Point mutations in a nanobody against the putative N-acetyltransferase YjaB

The target, putative N-acetyltransferase YjaB from Actinomycetes: MTLLIRPARPDEAAELTELALRSKAHWGYDAAFLARCRSELTLTPSDVAARLVWVAERDGRPVGLLVLGGEPPELELDMLFVDPPAIGTGAGRVLFEHAVATALAAGARRLWIEADPGAEPFYRHVGAVPAGTSVSPSTGRELPRLRYDLGTSPGLGSGA

The starting nanobody, numbered sequentially along the chain: QVQLQESGGGLVQAGGSLRLSCAASGSTDGILLMGWYRQAPGKEREFVAAITLSGSTVYADSVKGRFTISRDNAKNTVYLQMNSLKPEDTAVYYCAVRMRGDPPSLYWGQGTQVTVSS

Backbone model:
Amino acid sequence: MTLLIRPARPDEAAELTELALRSKAHWGYDAAFLARCRSELTLTPSDVAARLVWVAERDGRPVGLLVLGGEPPELELDMLFVDPPAIGTGAGRVLFEHAVATALAAGARRLWIEADPGAEPFYRHVGAVPAGTSVSPSTGRELPRLRYDLGTSPGLGSGA
Amino acid sequence: QVQLQESGGGLVQAGGSLRLSCAASGSTDGILLMGWYRQAPGKEREFVAAITLSGSTVYADSVKGRFTISRDNAKNTVYLQMNSLKPEDTAVYYCAVRMRGDPPSLYWGQGTQVTVSS
């Protein structure tokens, strides 16, 4: 199965917001909690036009969403969501690979991640390391903070 | 351990083309992405292009539209097609492989010289 990664279009903002909410809801959060998250998960057409927003697409349909924030050399993985029917198909890994490639092209040294606790094992598996905790402004919940280092030995003489 | 072997560098006139190759061998199962960097004399090594296992590509702004990265999965080989070359593209070009893991590892080739004459 082949996933295509492409920039999001501004007219997809509402659809991508709903994808993010479905993905968040998949992990068993109740409606009250999701209501508190809605503002932070909402994308507007202006957001899509102004930010680094990418879509994983299968059969012409969005199945995943990636949003990068921050400024080089310290970028942030603001959103990485997979539509529930596509969970287990590798879409999350493909989006993370794209995030790393995009961060490299932007000149970043590090990619920071504030992960849902349920997602921490995924980020650990792909190579992010624990780097403390943070507090969600919208929910007050303490979240794992992770760091993905983009280059630790870039110099001459480091080798194969 | 991953071993990388680059080829395809050389001397070319401005406006010309070259194709670089990088073959990966050894323990390749953990590859996150493959790419190219370059280092001009007196400058720091800079990102050129990368391709993920899924085929997603990214490029530095300075090469967008002129360079194309691709790969042959059967040969574990990545290519950099460089068109419309300019003197400022003169550099040693390094293949790089980023492996997933904790911590992630970055492996480099030995480099291949590209010289673009005006």

None of these binders was made or tested, so every structure and binding effect below is a computed prediction.

The binder with L53->R in CDR2 was predicted to underperform the starting design, which served as the first reference. L53 had only grazed the target's E97. An arginine near that glutamate could in principle form a salt bridge, but the variant could not be placed reliably on the target, so there was no sign of such a pairing.

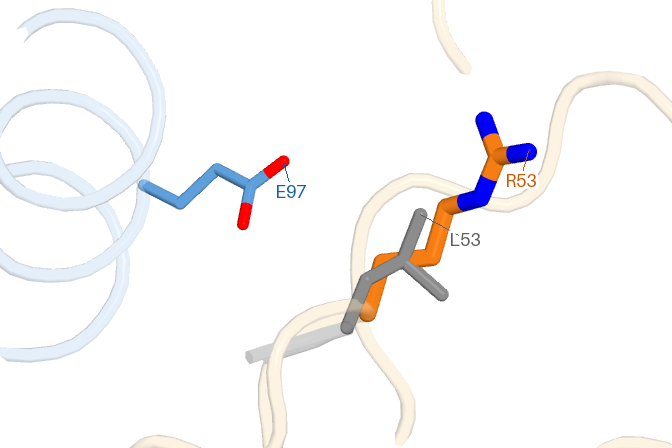
L53->R beside the target's E97, with the old side chain in gray, the new one in orange and target residues in blue. Each close-up shows one of several predicted models, with close polar atoms joined by dashes; the text goes by what most predictions agree on, which may be fewer bonds.

The Y59->M variant, also in CDR2, was expected to keep roughly the affinity of the reference. The tyrosine had brushed the target's A105, while the methionine made no lasting contact, and the neighboring binder residue V58 picked up the target's T102. Position 59 seemed too peripheral for the ring to matter, and the mutation was not kept.

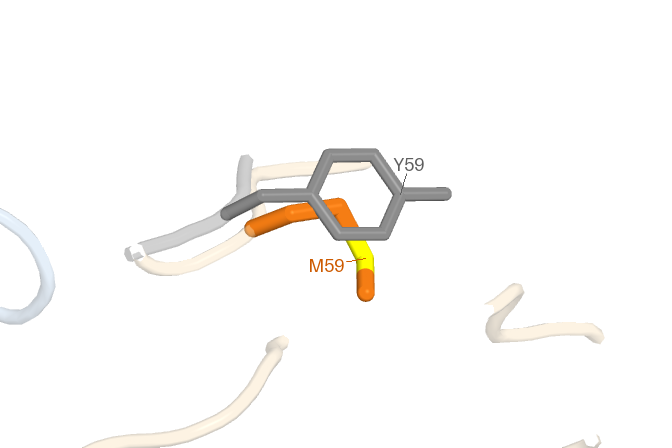
Y59->M, with no target residue near enough to be drawn.

As for I31->K in CDR1, the binder ended up with weaker predicted binding. I31 had no consistent contact with the target, yet the lysine variant gave no dependable binding mode. The contacts did not explain this, though the isoleucine may have supported the shape of its loop.

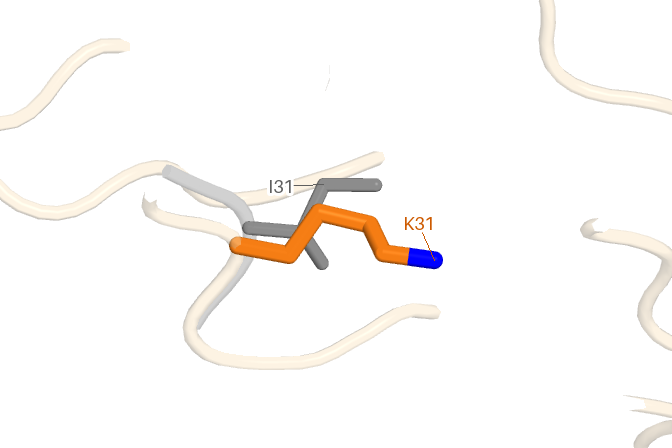
I31->K, with no target residue in drawing range.

Against the reference, S54->T in CDR2 was predicted to leave a far poorer binder. The serine sat against V94 on a target helix, and with threonine the position of the nanobody became uncertain. Threonine keeps the hydroxyl and adds only a methyl branch, which suggested very little spare room here.

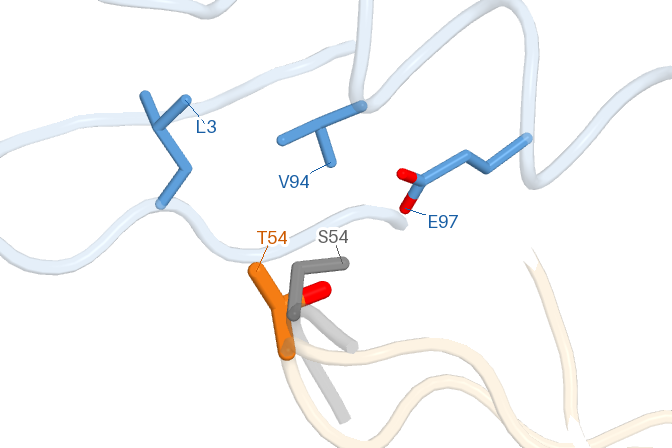
S54->T with the target's L3, V94 and E97.

With S54->N, computed affinity fell far below that of the reference. The serine's fit against the target's V94 again gave way to an unresolved arrangement. Asparagine is polar and good at hydrogen bonding, but it is also larger than serine, so size looked like the shared problem.

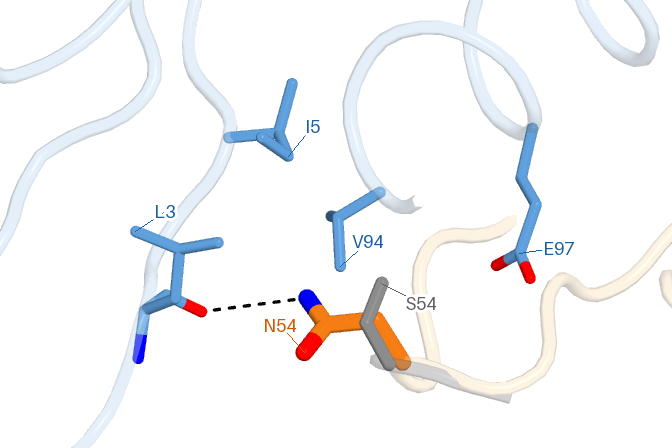
S54->N with the target's L3, I5, V94 and E97.

Following D102->F in CDR3, the target was expected to be bound about as well as by the reference. The aspartate had just reached V129 on a target strand, and the phenylalanine rested properly against it. A ring suits a valine neighbor, but this contact apparently added little, and D102 stayed.

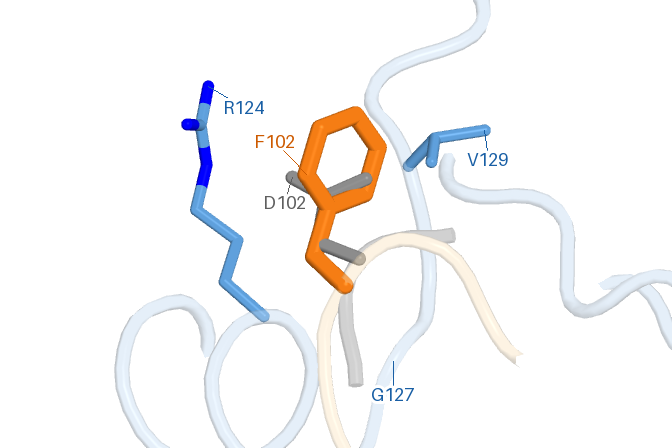
D102->F with the target's R124, G127 and V129.

The binder with T52->K in CDR2 was predicted to underperform the reference by a wide margin. T52 lay against the target's E97, whereas the lysine variant found no convincing way to sit on the target. Despite the complementary charge, a long side chain probably could not fit where the compact threonine did.

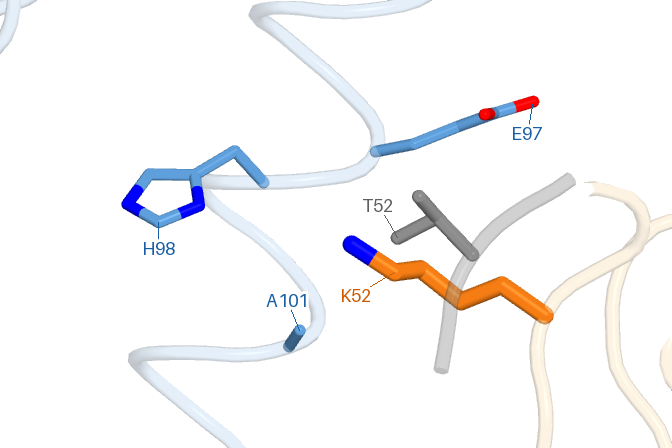
T52->K with the target's E97, H98 and A101.

The L53->K variant was expected to lose affinity for the target. As with arginine, the leucine's light touch on the target's E97 was replaced by an uncertain binding mode. Both basic residues had now fared worse than leucine, so being near an acid was evidently not enough to make a positive charge useful.

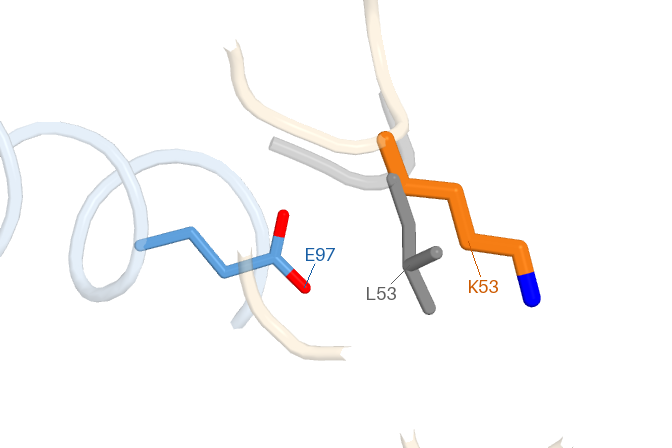
L53->K beside the target's E97.

As for S54->K, the binder ended up binding far worse in the prediction. Lysine was the longest residue tried in the serine's spot beside the target's V94, and it too left no trustworthy complex. Three chemically different replacements, all bigger than serine, pointed to a tight space against the helix.

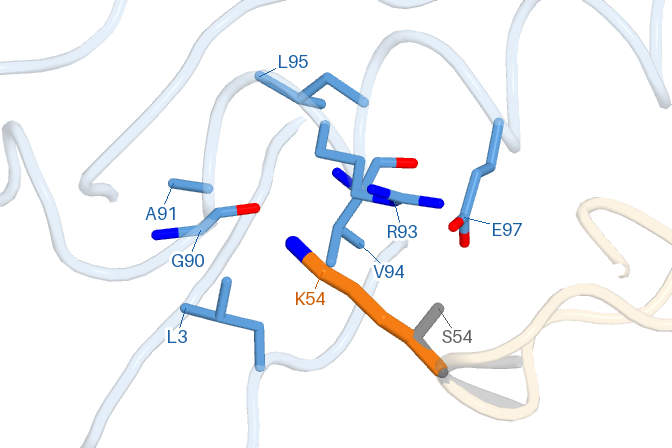
S54->K laid onto the earlier design's pose, with target residues including R93, V94 and E97.

Relative to the reference, L32->K in CDR1 was predicted to make a much poorer binder. L32 nestled against the target's E97 and V100, and the lysine variant could not be positioned with any certainty. The likely cost was putting a charge, which prefers water, where a branched hydrocarbon had covered a nonpolar part of the helix.

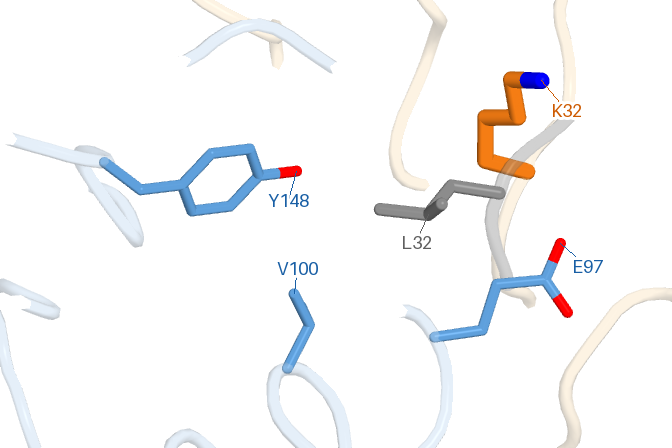
L32->K with the target's E97, V100 and Y148.

With R100->Y in CDR3, computed affinity improved greatly over the reference. The arginine had been close to the target's R93, one positive charge facing another. The tyrosine instead lay against the target's R93, E97 and V126 and hydrogen bonded to E97, and the binder's S54 gained a hydrogen bond to E97 as well. Removing the repulsion and adding a ring with a polar tip probably both helped, although this variant could not separate the two. It became the new reference.

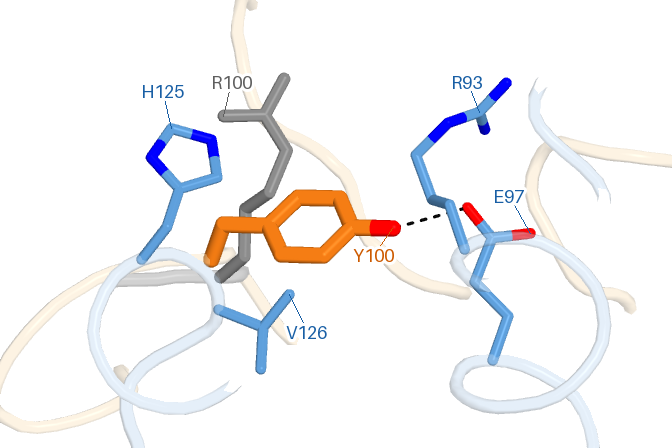
R100->Y with the target's R93, E97, H125 and V126.

Following P104->G in CDR3, the target was predicted to be bound better than by the Y100 reference. The proline had leaned on the target's Y148, while the glycine made a backbone-to-backbone hydrogen bond with the target's D149. The binder's G101 formed a similar bond with the target's V126. Proline restricts the chain and has no amide hydrogen, so glycine plausibly freed the loop to settle along the target's backbone. The reference now carried R100->Y/P104->G.

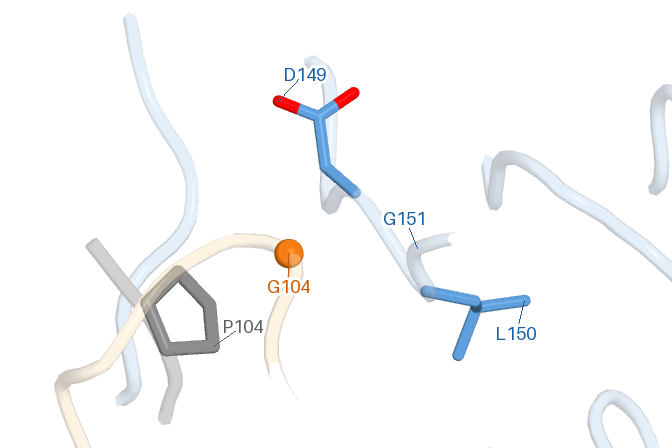
P104->G, with the old binder laid onto the new pose, near the target's D149, L150 and G151.

The binder with R98->M in CDR3 was predicted to roughly match the reference. R98 lay along the target's Y148 and L150, hydrogen bonding to Y148 and to the backbone of D149 and L150. Methionine kept the packing and lost those bonds. The long nonpolar stem therefore seemed to supply much of the value, with the arginine head bringing little net benefit. The mutation was not carried forward.

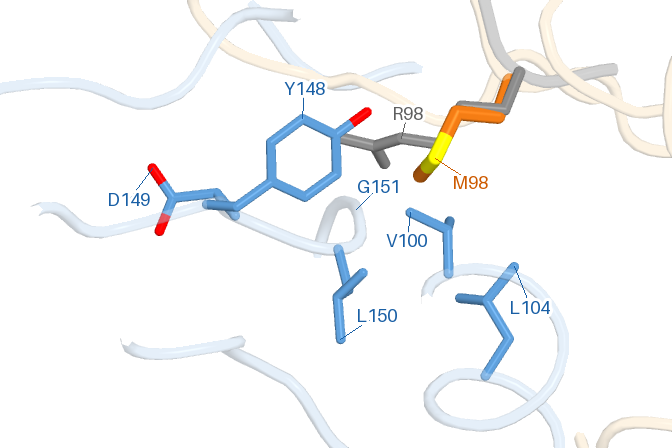
R98->M with target residues including Y148, D149 and L150.

The G104->S variant was expected to lose affinity relative to the reference. The glycine's backbone bond with the target's D149 disappeared and the serine made no stable contact, although the binder's P103 came to rest on the target's G127. With both proline and serine behind glycine, the loop probably needed either the flexibility or the clearance that comes with having no side chain. G104 stayed.

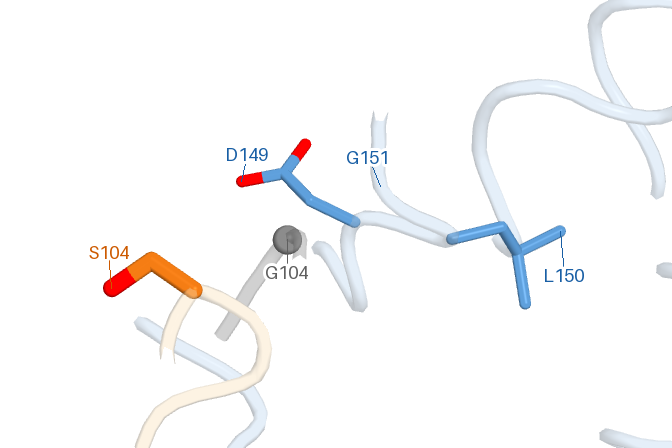
G104->S with the target's D149, L150 and G151.

As for R98->K, the binder ended up with stronger predicted binding. Lysine retained the packing against the target's Y148 and L150 and the hydrogen bonds to the backbone of D149 and L150, giving up the bond to Y148. Elsewhere, the binder's L32 reached the target's F96, P103 met V129, and L106 met G151. The binder's G104 lost its bond with D149, so that bond was apparently dispensable. Lysine may have combined the stem that methionine offered with a donor more compact than arginine's, letting the surrounding loops sit closer. This variant became the reference.

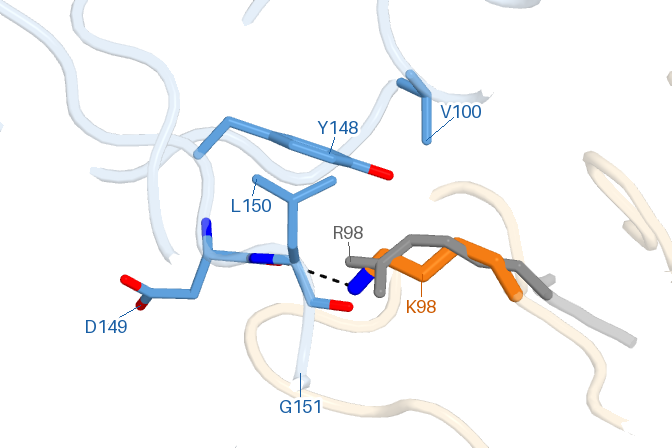
R98->K with target residues including Y148, D149 and L150.

Against that reference, G101->D in CDR3 was predicted to leave binding essentially unchanged. The glycine's backbone bond with the target's V126 was lost, and the aspartate found no regular partner. The binder's P103 shifted from the target's V129 to G127, V58 gained the target's T102, and L32 let go of F96. These small exchanges may have cancelled out, and G101 was retained.

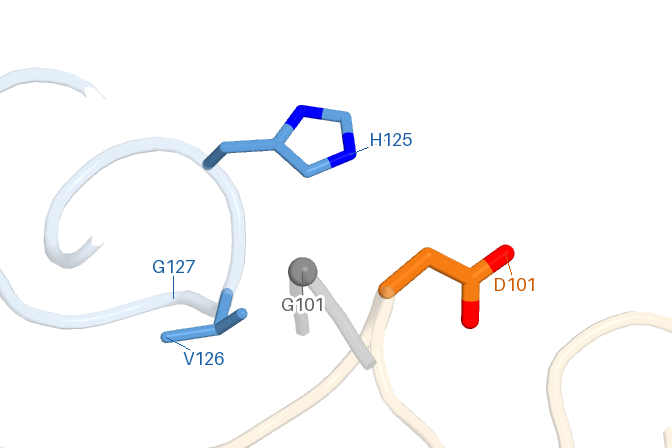
G101->D with the target's H125, V126 and G127.

With D102->T, computed affinity stayed near that of the reference. By this stage the aspartate had no persistent target contact, and threonine only skimmed the target's G127. Together with the earlier phenylalanine, this suggested a tolerant position at the edge of the interface. The mutation was not adopted.

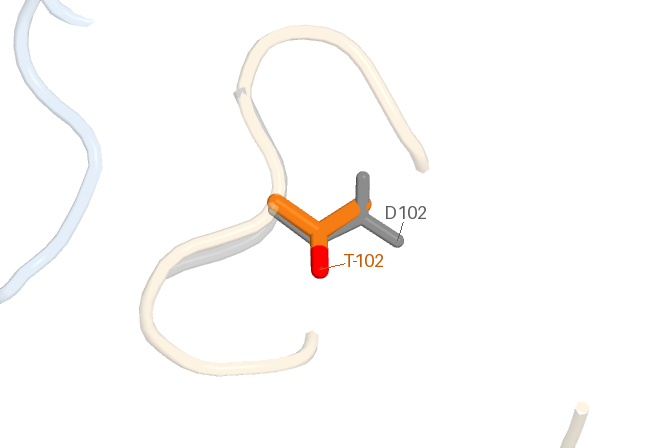
D102->T, with no target residue close enough to be shown.

The best design overall was R98->K/R100->Y/P104->G, with all three mutations in CDR3. It had a confidently modelled interface and was predicted to bind far better than the starting nanobody.

Its sequence: QVQLQESGGGLVQAGGSLRLSCAASGSTDGILLMGWYRQAPGKEREFVAAITLSGSTVYADSVKGRFTISRDNAKNTVYLQMNSLKPEDTAVYYCAVKMYGDPGSLYWGQGTQVTVSS

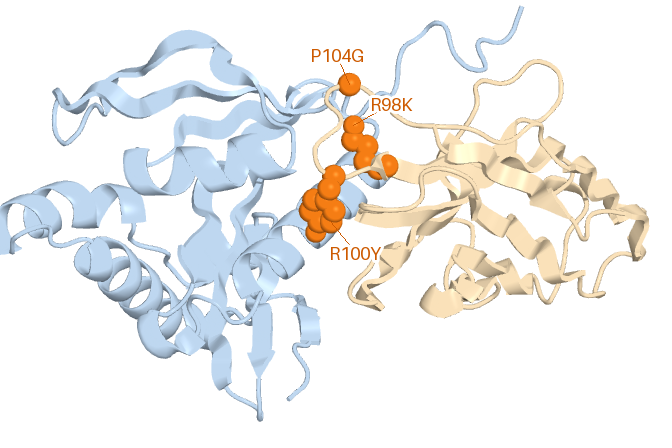
The whole final complex, with the target in pale blue, the binder in pale orange and the side chains that differ from the start as orange spheres.

On the target helix running through R93 to A105, the predictions favored nonpolar cover and short polar side chains. The binder's L32, L33, F47 and V58 covered the patch formed by the target's F96, V100, A101 and L104, with F47 also reaching A105, though of those binder residues only L32 was varied. The target's E97 was the polar hub, hydrogen bonded by the binder's T52, S54 and Y100, while S56 bonded to the target's H98. The largest predicted gain came from a neutral, hydrogen-bonding aromatic at binder position 100, next to the target's R93.

At the target's Y148 to L150, the predictions favored a long, slim side chain ending in a hydrogen bond donor at binder position 98, with lysine the best of those tried, and a glycine at 104 in the same loop. Framework residues Q39 and W108 also met the target's tail at G157 and L156, but their contribution was not probed. Binder positions 59, 101 and 102 tolerated the replacements tried without a clear gain.

The predictions disfavored enlarging S54, replacing G104 with serine or proline, and leaving an arginine facing the target's R93. They also went against lysine at binder positions 31, 32, 52, 53 and 54 and arginine at 53. Around the target's E97, they favored well-fitting neutral hydrogen bond donors over added positive charge.